The target is a PIN domain-containing protein from Piscirickettsiaceae.

Target sequence: MYLLDTNVIYELRRVKPHGAVVEWIQGVEDHQLFISAVSLGEIQAGIELTRQQDPQMAKEIEAWLNRVAESYNILALDGKVFRQWAKLMHGTSNTLYEDAMIAATEKVHRLTVVTRNVADFKTLEVDWLNPFDGTRSE

Starting design, a 66-residue minibinder: MNLEDMSPEELFILYKALYVMFFIDLFYGDEGDGDEDDDEFLYEIYQDIKEIRNYMRRNGWYEYLN

The two are predicted to dock like this:
Amino acid sequence: MYLLDTNVIYELRRVKPHGAVVEWIQGVEDHQLFISAVSLGEIQAGIELTRQQDPQMAKEIEAWLNRVAESYNILALDGKVFRQWAKLMHGTSNTLYEDAMIAATEKVHRLTVVTRNVADFKTLEVDWLNPFDGTRSE
Amino acid sequence: MNLEDMSPEELFILYKALYVMFFIDLFYGDEGDGDEDDDEFLYEIYQDIKEIRNYMRRNGWYEYLN
């Protein structure tokens, strides 16, 4: 069971995604793929910034985001996830709130975080897989 | 990138510009032939966006970030 980080969601949108990522996702069944509501919020924030400059482009990106929200199993941020998030953030000066929410979701639902940006997750002690190079956590 | 030399207004302008650039490449950049330079460009912009966001949060400049 896999929780996609936002950077992997973006990669899968590209006209020509990285071949290793395509090969990985072709071997995974749809019911195994999850995304966090945090990723939807992160993408929406970028859409709003884009809307200030180019409303038509923002509309196109938003249509894509709506399809993403309909295509994947969406995990909400409930009280269990927020309590886990608070534990992870305790004693850290780090402000990677979104990555900590993804990590909290992984821990509550016992998933594997799929990400290119492994460095941001190392201190959060998640179970991770990098589909770009096939490496994973111990 | 030297974020210490930039005002919060300059950082927000850059942040917004990077997001727009990111989405332009993501949605309309079909010149990618799958080579490494195209993969790294989009990833580097994404990392820059995250770095600026984190820096602005550490400095208490939340009103720019949503």
């Amino acid at each position: 069971m896999y929780l996609l980080d936002t950077n992997v969601i973006y990669e899968l949108r590209r006209v020509k995604p990285h071949g290793a990522v395509v090969e990985w996702i072709q071997g995974v069944e749809d019911h195994q793929l999850f995304i966090s509501a945090v990723s939807l919020g992160e993408i929406q924030a970028g859409i709003e910034l884009t809307r200030q400059q180019d409303p038509q482009m923002a509309k196109e990106i938003e249509a894509w985001l709506n399809r993403v929200a309909e295509s994947y199993n969406i995990l909400a941020l409930d009280g269990k996830v927020f309590r886990q998030w608070a534990k992870l953030m305790h004693g850290t000066s780090n402000t990677l709130y979104e990555d900590a929410m993804i990590a909290a979701t992984e821990k509550v639902h016992r998933l594997t975080v799929v990400t290119r940006n492994v460095a941001d997750f190392k201190t959060l002690e998640v179970d991770w897989l990098n589909p770009f190079d096939g490496t994973r956590s111990e | 990138m030297n974020l210490e030399d930039m005002s919060p207004e300059e950082l927000f302008i850059l942040y917004k510009a990077l997001y727009v650039m990111f989405f332009i490449d993501l949605f309309y950049g079909d010149e990618g032939d799958g080579d490494e330079d195209d993969d790294e460009f989009l990833y580097e912009i994404y990392q820059d966006i995250k770095e600026i966001r984190n820096y602005m949060r550490r400095n208490g400049w939340y009103e720019y970030l949503n």

Every structure, contact and binding outcome below was computed by a structure prediction model, not measured in a laboratory.

### Design 1: Lys16 and Ile45

The mutations are glutamate in place of Lys16 and leucine in place of Ile45. Lys16, on the binder's first helix, lies against the target's Leu49 and hydrogen-bonds to its Gln52. Ile45, on the second helix, has no steady target contact.

Predicted affinity is essentially unchanged, so the starting design remains the running best. Glu16 still touches Leu49 but loses the bond to Gln52. That bond probably adds little here.

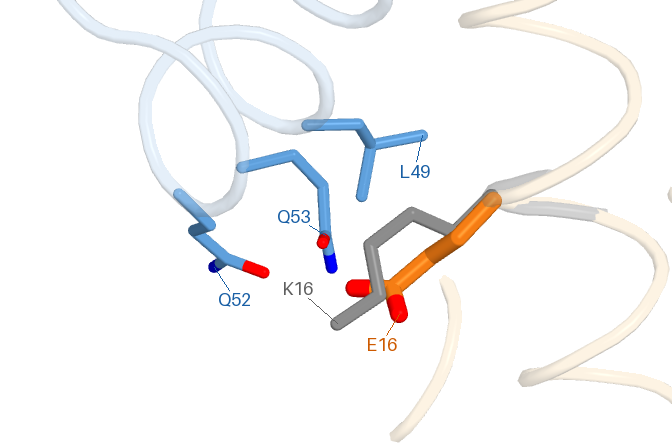
Glutamate in place of Lys16, with the old side chain gray, the new one orange and the target's Leu49, Gln52 and Gln53 blue. Only one of the repeated predictions is pictured each time, with dashes for its possible hydrogen bonds; the text follows the consensus of the predictions, so the two can differ.

### Design 2: Ile24, Leu26 and Leu42

Here leucine replaces Ile24, lysine replaces Leu26 and serine replaces Leu42. On helix 1, Ile24 touches the target's Met57, while Leu26 nestles among Tyr10, Arg13 and Arg14. Leu42, on helix 2, also covers Arg14.

The model predicts a large loss in binding, and the running best stands. Leu24 keeps Met57. Lys26 gains a salt bridge to the target's Glu11 but sits near Arg14, a like charge, and loses Arg13; Ser42 hardly reaches Arg14. Losing greasy cover around the arginines is a likely contributor, though the three mutations cannot be separated.

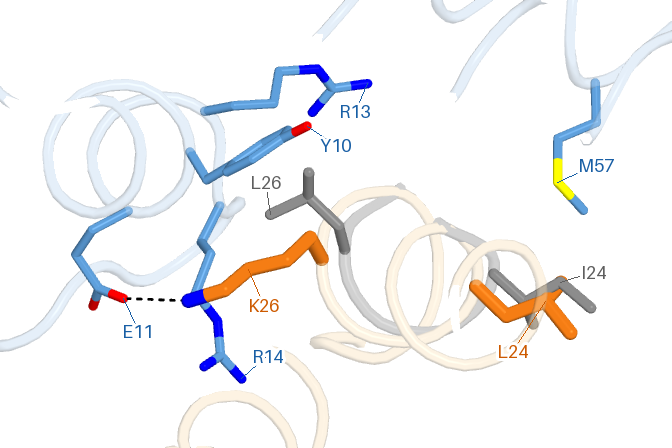
Lysine in place of Leu26 and leucine in place of Ile24, near the target's Tyr10, Glu11, Arg13, Arg14 and Met57.

### Design 3: Ile24 and Arg57

Leucine again replaces Ile24, now with lysine in place of Arg57. Arg57, on helix 2, forms a salt bridge with the target's Glu98, lies against Thr95 and Tyr97, and hydrogen-bonds to the backbone of Thr95.

This design is less likely to bind, by the model, and is not carried forward. Leu24 still meets Met57. Lys57 keeps Glu98 and Tyr97 but loses both contacts with Thr95. Lysine retains the charge with fewer hydrogen-bonding groups, which may explain part of the loss.

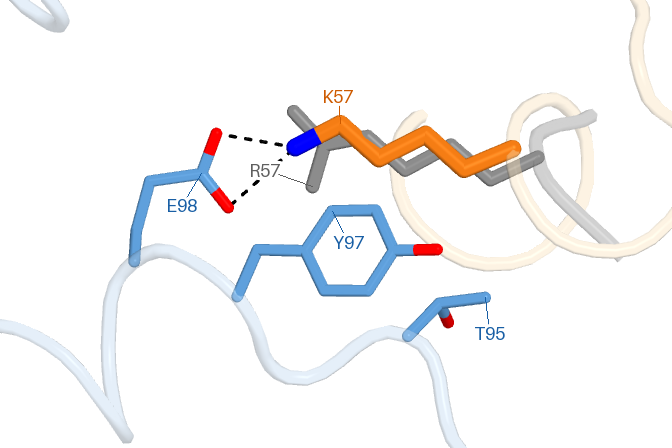
Lysine in place of Arg57, with the target's Thr95, Tyr97 and Glu98.

### Design 4: Ile24, Asp39 and Tyr43

The mutations are tryptophan in place of Ile24, arginine in place of Asp39 and tryptophan in place of Tyr43. Ile24 touches Met57. Asp39, at the start of helix 2, pairs with the target's Arg14 but sits close to Glu11, a like charge. Tyr43, one turn on, rests against Arg116.

Predicted affinity increases, and all three mutations enter the running best. Trp24 still touches Met57. Arg39 forms a salt bridge with Glu11, hydrogen-bonds to the backbone of Lys16 and touches His18, despite lying near Arg14. Trp43 adds Asn7 and Glu11 to Arg116. The likely gain is a better charge match at Glu11 plus wider aromatic contact, but the shares are unknown.

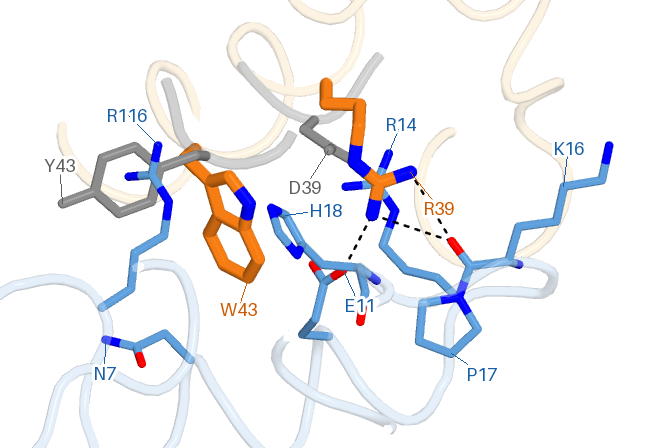
Arginine in place of Asp39 and tryptophan in place of Tyr43, around the target's Asn7, Glu11, Arg14, Lys16, Pro17, His18 and Arg116.

### Design 5: Val20 and Tyr46

Leucine replaces Val20 and lysine replaces Tyr46. Val20, on helix 1, touches the target's Thr50 and Gln53. Tyr46, midway along helix 2, lies over Asn7 and Tyr10.

The pair is predicted to diminish binding severely; the running best is kept. Leu20 exchanges Thr50 for Met57. Lys46 keeps Tyr10 and gains a salt bridge to Glu42 but leaves Asn7, and the binder's Trp43 loses Asn7 and Glu11. The new salt bridge apparently does not repay the lost aromatic contact.

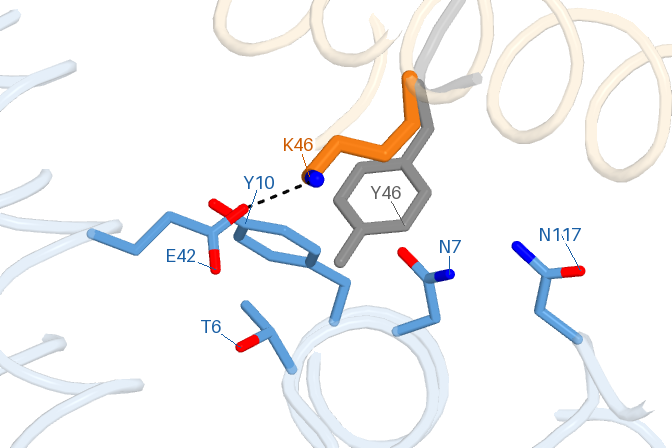
Lysine in place of Tyr46, with the target's Thr6, Asn7, Tyr10, Glu42 and Asn117.

### Design 6: Phe22, Phe23 and Phe27

Three phenylalanines on helix 1 change: tyrosine in place of Phe22, glutamine in place of Phe23 and aspartate in place of Phe27. Phe22 touches the target's Tyr10; Phe23 meets Tyr10, Gly46 and Ile61; Phe27 lies against Arg13, Ile61 and Trp64.

The predicted loss is large, and the mutations are dropped. The model no longer places the binder reliably, so no new contacts can be read. Putting polar and charged groups where greasy rings sat is a plausible cause.

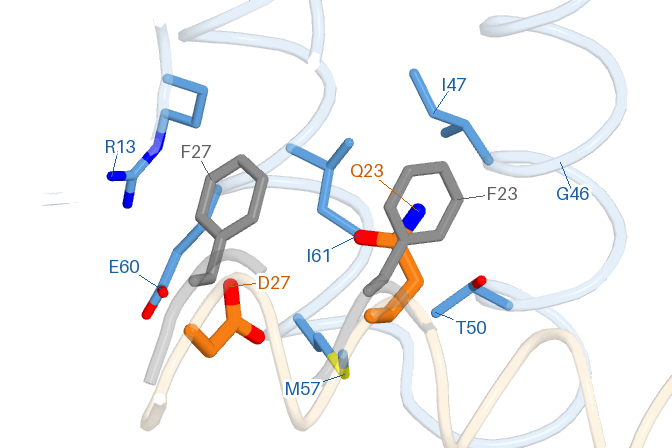
Glutamine in place of Phe23 and aspartate in place of Phe27, laid onto the earlier design's pose, with the target's Arg13, Gly46, Ile47, Thr50, Met57, Glu60 and Ile61.

### Design 7: Tyr28, Tyr46 and Asn54

Arginine replaces Tyr28, aspartate replaces Tyr46 and arginine replaces Asn54. Tyr28, near the end of helix 1, touches Met57 and hydrogen-bonds to the target's Glu60. Tyr46 covers Asn7 and Tyr10, and Asn54, late in helix 2, touches Leu96.

Predicted affinity decreases, leaving the running best in place. Arg28 pairs with Glu60 and Arg54 with Asp120, but Asp46 only grazes Asn7 and Tyr10. The added charge pairs seem not to make up for lost contact, including that between the binder's Trp43 and Glu11.

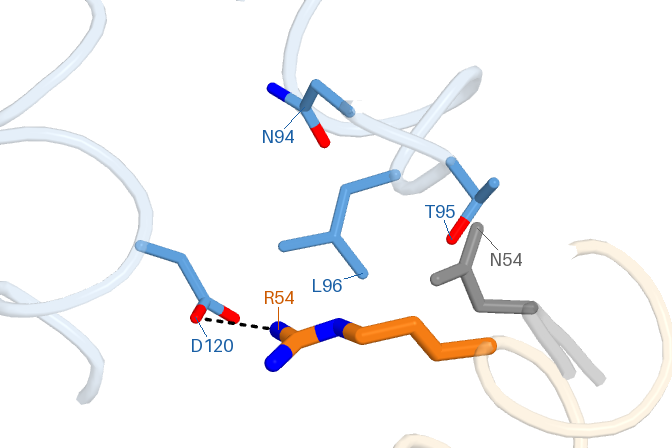
Arginine in place of Asn54, with the target's Asn94, Thr95, Leu96 and Asp120.

### Design 8: Tyr19 and Glu31

Tryptophan replaces Tyr19 and proline replaces Glu31. Tyr19, on helix 1, lies against the target's Gly46 and Leu49. Glu31, in the loop between the helices, forms a salt bridge with Arg14.

This design is more likely to bind, by the model, and both mutations join the running best. Trp19 keeps the same two neighbors, while Pro31 gives up Arg14 and touches Lys16. Nearby, the binder's Phe23 gains Ile47 and loses Tyr10, and its Phe27 and Tyr28 now lie against Glu60. Tryptophan's larger greasy surface may help, but the pair cannot be split.

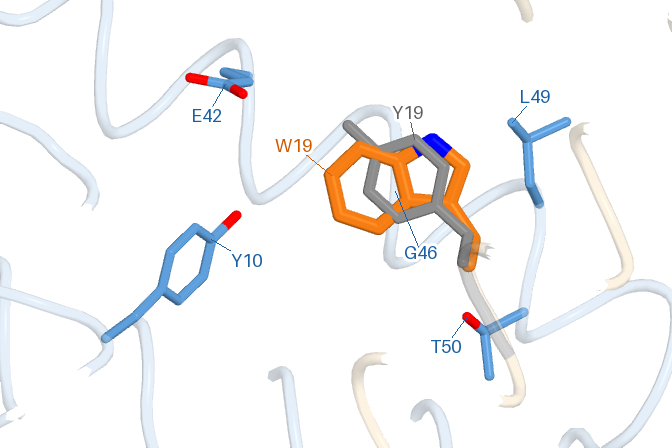
Tryptophan in place of Tyr19, beside the target's Tyr10, Glu42, Gly46, Leu49 and Thr50.

### Design 9: Met6 and Asp35

The mutations are lysine in place of Met6 and proline in place of Asp35. Both are loop residues with no steady contact to the target.

The model sees no real change, and the running best stays as it was. Neither new residue makes a steady contact. Their distance from the target fits the flat result.

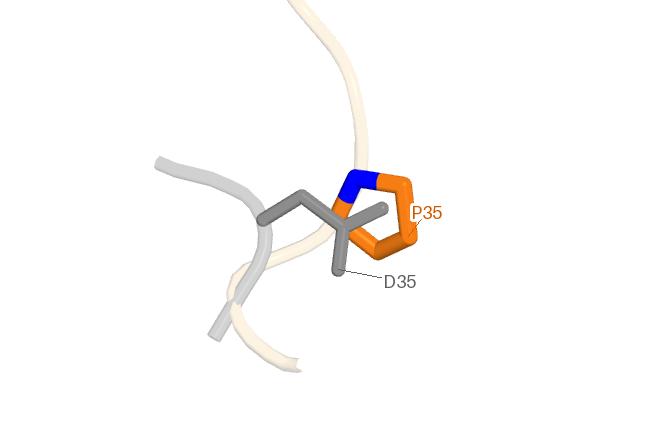
Proline in place of Asp35, with no target residue close enough to be drawn.

### Design 10: Leu26 and Tyr46

Valine replaces Leu26 and proline replaces Tyr46. Leu26 touches the target's Tyr10, Arg13 and Arg14. In the running best, Tyr46 lies against Tyr10 and Glu42 and hydrogen-bonds to Glu42.

A large predicted loss follows, and neither mutation is kept. Val26 retains the two arginines but not Tyr10. Pro46 touches Asn7 instead of Tyr10 and Glu42, and the binder's Arg39 loses its hydrogen bonds to the backbone of Lys16 and to Arg14. Proline fits poorly in the middle of a helix, a likely part of the problem.

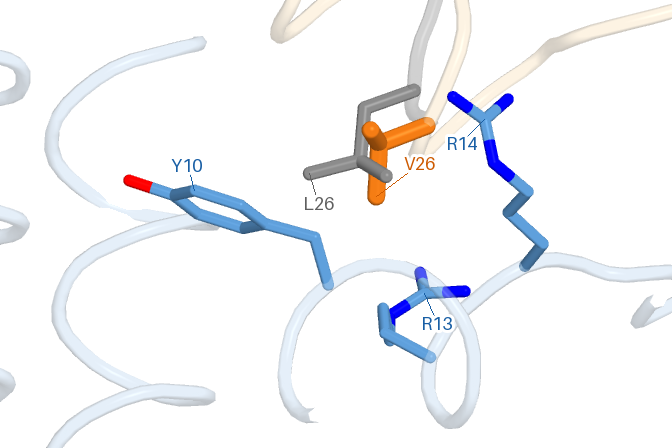
Valine in place of Leu26, with the target's Tyr10, Arg13 and Arg14.

### Design 11: Trp19 and Phe23

Glutamine replaces Trp19 and tyrosine replaces Phe23. Trp19 covers Gly46 and Leu49; Phe23, one turn along helix 1, touches the target's Gly46, Ile47 and Ile61.

Binding is predicted to fall sharply, so the running best is unchanged. The binder's placement becomes too uncertain to describe new contacts. Both mutations add polarity to a greasy patch, which may be the cause.

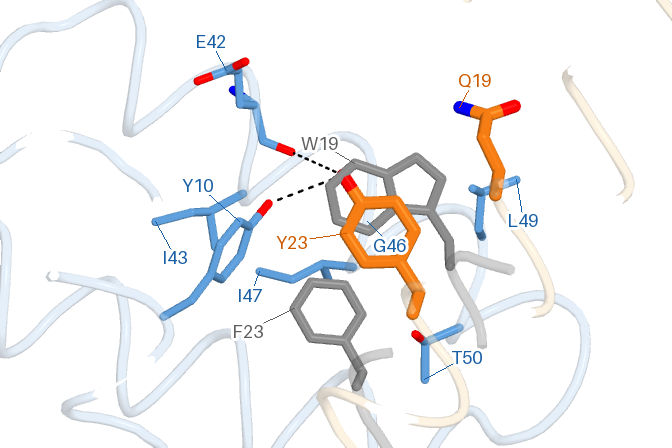
Tyrosine in place of Phe23 and glutamine in place of Trp19, around the target's Tyr10, Glu42, Ile43, Gly46, Ile47, Leu49 and Thr50.

### Design 12: Tyr15, Leu26 and Arg57

Phenylalanine replaces Tyr15, tyrosine replaces Leu26 and alanine replaces Arg57. Tyr15, on helix 1, touches Leu49. Leu26 sits among Tyr10, Arg13 and Arg14, and Arg57 lies against Tyr97 while pairing with the target's Glu98.

The model predicts a much weaker binder, and the mutations are discarded. No dependable set of contacts emerges. Alanine cannot pair with Glu98, a plausible contributor, but the blame cannot be divided.

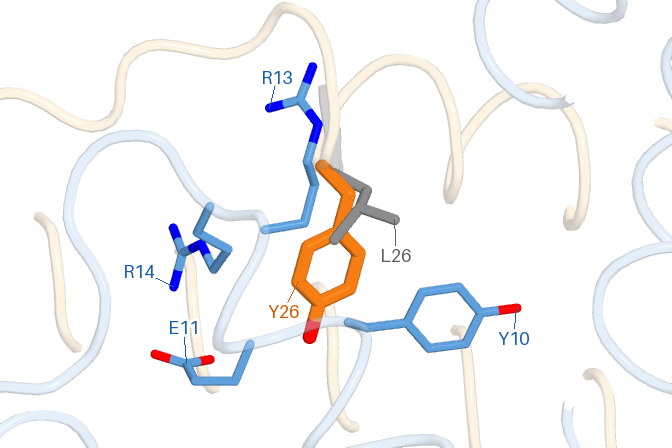
Tyrosine in place of Leu26, with the target's Tyr10, Glu11, Arg13 and Arg14.

### Design 13: Tyr28 and Gly29

Arginine replaces Tyr28 and proline replaces Gly29. Tyr28 lies against Glu60 and hydrogen-bonds to it; Gly29, starting the loop, only brushes the target's Val15.

There is a predicted loss, and the running best holds. Arg28 leaves Glu60 and lightly meets Val15, as does Pro29. The binder's Asp25 also loses its salt bridge to Arg14. Opposite charge alone evidently does not guarantee that residue 28 finds Glu60, and losing that contact probably hurts.

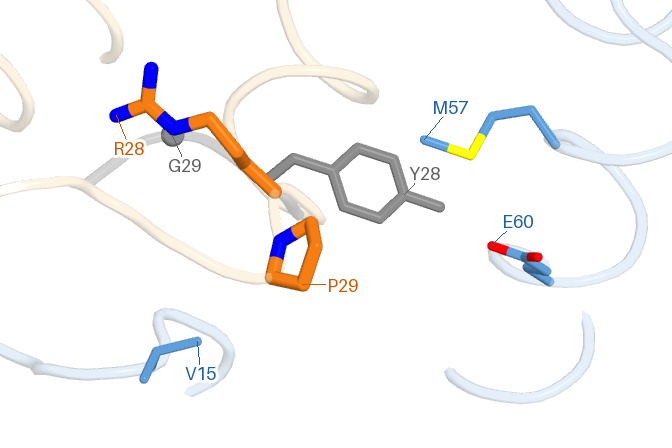
Arginine in place of Tyr28 and proline in place of Gly29, with the target's Val15, Met57 and Glu60.

### Design 14: Lys16, Leu42 and Arg53

The mutations are glutamate in place of Lys16, alanine in place of Leu42 and aspartate in place of Arg53. Lys16 touches Leu49, Leu42 covers Arg14, and Arg53, on helix 2, pairs with the target's Glu42 and Glu98.

Predicted affinity decreases greatly; nothing is carried forward. The new contacts cannot be read with confidence. Aspartate would bring negative charge toward two glutamates, a likely source of trouble, whereas glutamate at 16 made little difference in its earlier pairing with leucine at 45.

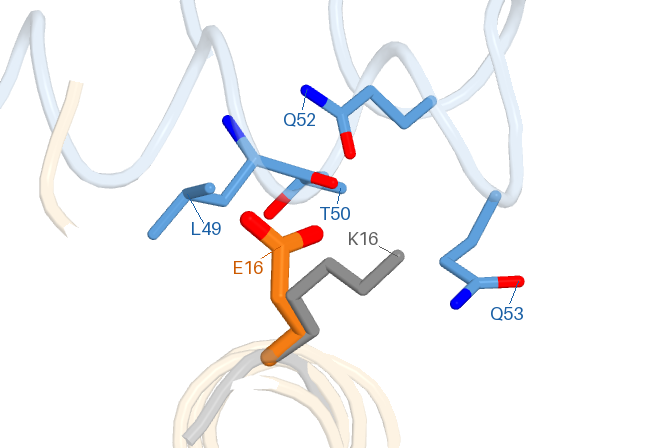
Glutamate in place of Lys16, laid onto the earlier design's pose, with the target's Leu49, Thr50, Gln52 and Gln53.

### Design 15: Arg39, Arg58 and Trp61

Aspartate returns in place of Arg39, with lysine in place of Arg58 and tyrosine in place of Trp61. Arg39 pairs with Glu11, touches His18 and hydrogen-bonds to Arg14 and to the backbone of Lys16. Arg58 brushes the target's Ser93 and Asn94; Trp61, near the binder's end, has no steady contact.

The set is predicted to diminish binding and is left out. Asp39 has only slight contact with Arg14, His18 and Arg116, Lys58 brushes Thr95, and Tyr61 remains free. Losing the attraction to Glu11 is the likeliest reason.

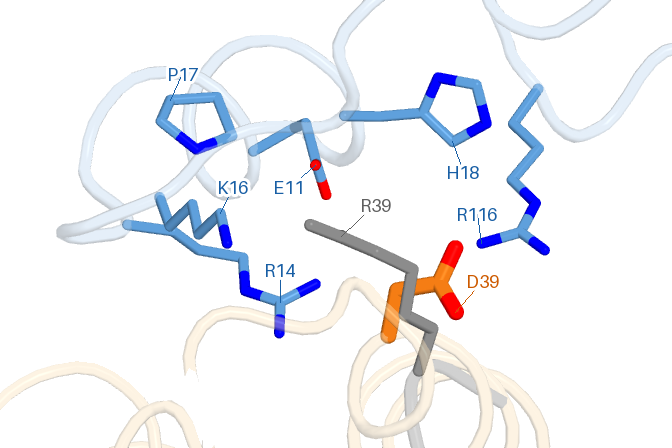
Aspartate in place of Arg39, with the target's Glu11, Arg14, Lys16, Pro17, His18 and Arg116.

### Design 16: Leu26 and Tyr28

Asparagine replaces Leu26 and glutamine replaces Tyr28. Leu26 touches Tyr10, Arg13 and Arg14; Tyr28 lies against the target's Glu60 and hydrogen-bonds to it.

By the model, this design is far less likely to bind, and the running best remains. Asn26 keeps only a hydrogen bond from its backbone to Arg13, and Gln28 has slight contact with Glu60. Small polar side chains probably cannot replace the lost greasy and aromatic surface.

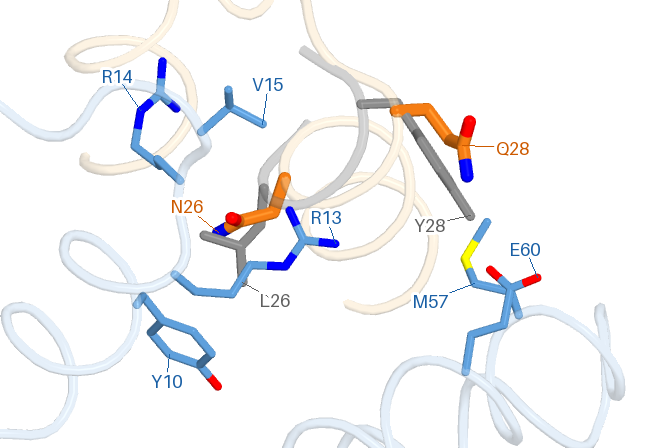
Asparagine in place of Leu26 and glutamine in place of Tyr28, near the target's Tyr10, Arg13, Arg14, Val15, Met57 and Glu60.

### Design 17: Gly29 and Tyr46

Asparagine replaces Gly29 and isoleucine replaces Tyr46. Gly29 only grazes Val15, while Tyr46 lies against the target's Tyr10 and Glu42 and hydrogen-bonds to Glu42.

Predicted affinity holds level, so the running best is not replaced. Ile46 keeps Tyr10 but gives up Glu42, and Asn29 has no steady contact. Greasy contact with Tyr10 may be enough at position 46 without the hydrogen bond.

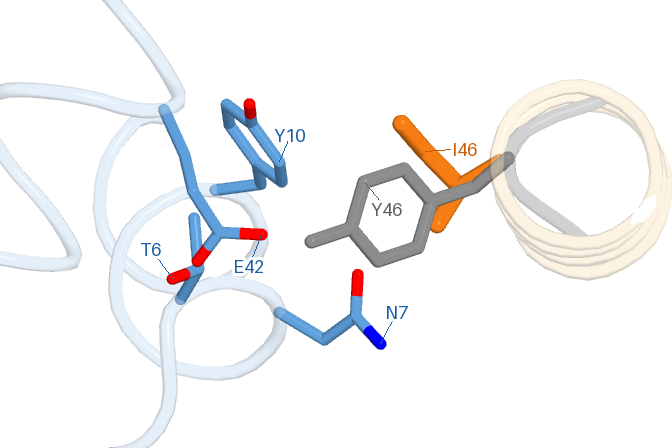
Isoleucine in place of Tyr46, with the target's Thr6, Asn7, Tyr10 and Glu42.

### Design 18: Phe27 and Asp38

Valine replaces Phe27 and glutamate replaces Asp38. Phe27 touches Arg13, Glu60, Ile61 and Trp64; Asp38, opening helix 2, lies at the edge of contact with the target's Arg14.

The prediction barely moves, and the running best carries on. Val27 keeps Arg13 and gains Met57 but loses the other three. Glu38 is placed much like Asp38. The binder's Phe23 newly touches Thr50 and Met57, which may compensate for the smaller side chain.

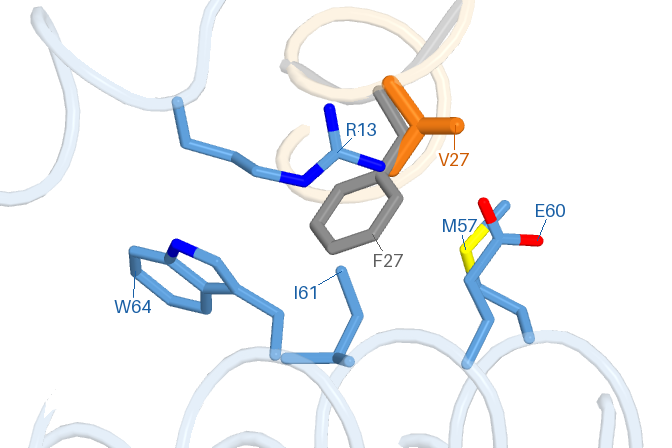
Valine in place of Phe27, with the target's Arg13, Met57, Glu60, Ile61 and Trp64.

### Design 19: Phe22, Leu26 and Phe27

Leucine replaces Phe22, phenylalanine replaces Leu26 and leucine replaces Phe27. Phe22 touches Tyr10, Leu26 lies among Tyr10, Arg13 and Arg14, and Phe27 meets the target's Arg13, Glu60, Ile61 and Trp64.

A steep drop in binding is predicted, and the mutations are rejected. Leu22 keeps Tyr10. Phe26 gains Ile61 and Trp64 but loses Arg14; Leu27 gains Met57 but loses Arg13 and Trp64. With so many contacts exchanged rather than lost, they do not explain the size of the fall.

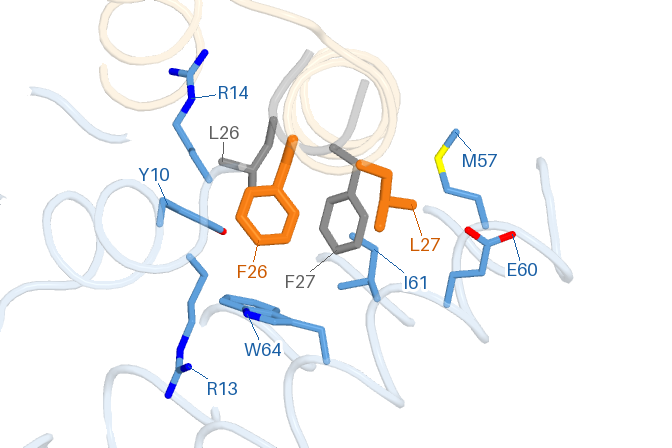
Leucine in place of Phe27 and phenylalanine in place of Leu26, with the target's Tyr10, Arg13, Arg14, Met57, Glu60, Ile61 and Trp64.

### The overall best

The overall best is the design reached at trial 8. It differs from the start by tryptophan at 19, 24 and 43, proline at 31 and arginine at 39, and is predicted to bind better than the starting design.

Final design: MNLEDMSPEELFILYKALWVMFFWDLFYGDPGDGDEDDREFLWEIYQDIKEIRNYMRRNGWYEYLN

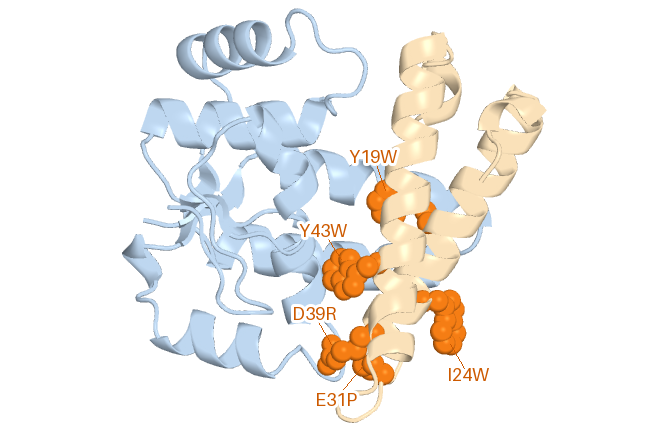
The whole final complex, with the target pale blue, the binder pale orange and the side chains that differ from the start shown as orange spheres.

### What this target wants from a binder

The predictions favor a greasy, aromatic face on helix 1. Positions 19, 22, 23 and 27 meet the target's Tyr10, Gly46, Leu49, Ile61 and Trp64. Tryptophan suits 19, and phenylalanine is the safest choice at 23. Position 27 tolerates valine, so it needs a greasy side chain more than a ring. Leucine is favored at 26: every replacement tried there came with a large predicted loss, though always alongside other mutations. Tyrosine is preferred at 28, where arginine and glutamine appeared only in weaker designs.

Helix 2 calls for matched charge. Arginine at 39 suits the target's Glu11, arginine at 53 faces Glu42 and Glu98, and arginine at 57 pairs with Glu98. Tryptophan at 43 belongs to a favorable set, and leucine at 42 is worth keeping over Arg14. At 46, tyrosine or isoleucine appears acceptable.

Avoid polar or charged side chains in the greasy face, negative charge at 39 or 53, and lysine, aspartate or proline at 46. A new salt bridge is poor payment for lost greasy contact. Most of these lessons come from combined mutations, so single changes would be the best next check. Positions 6, 35 and 45 look free to vary, and glutamate at 16 seems tolerable.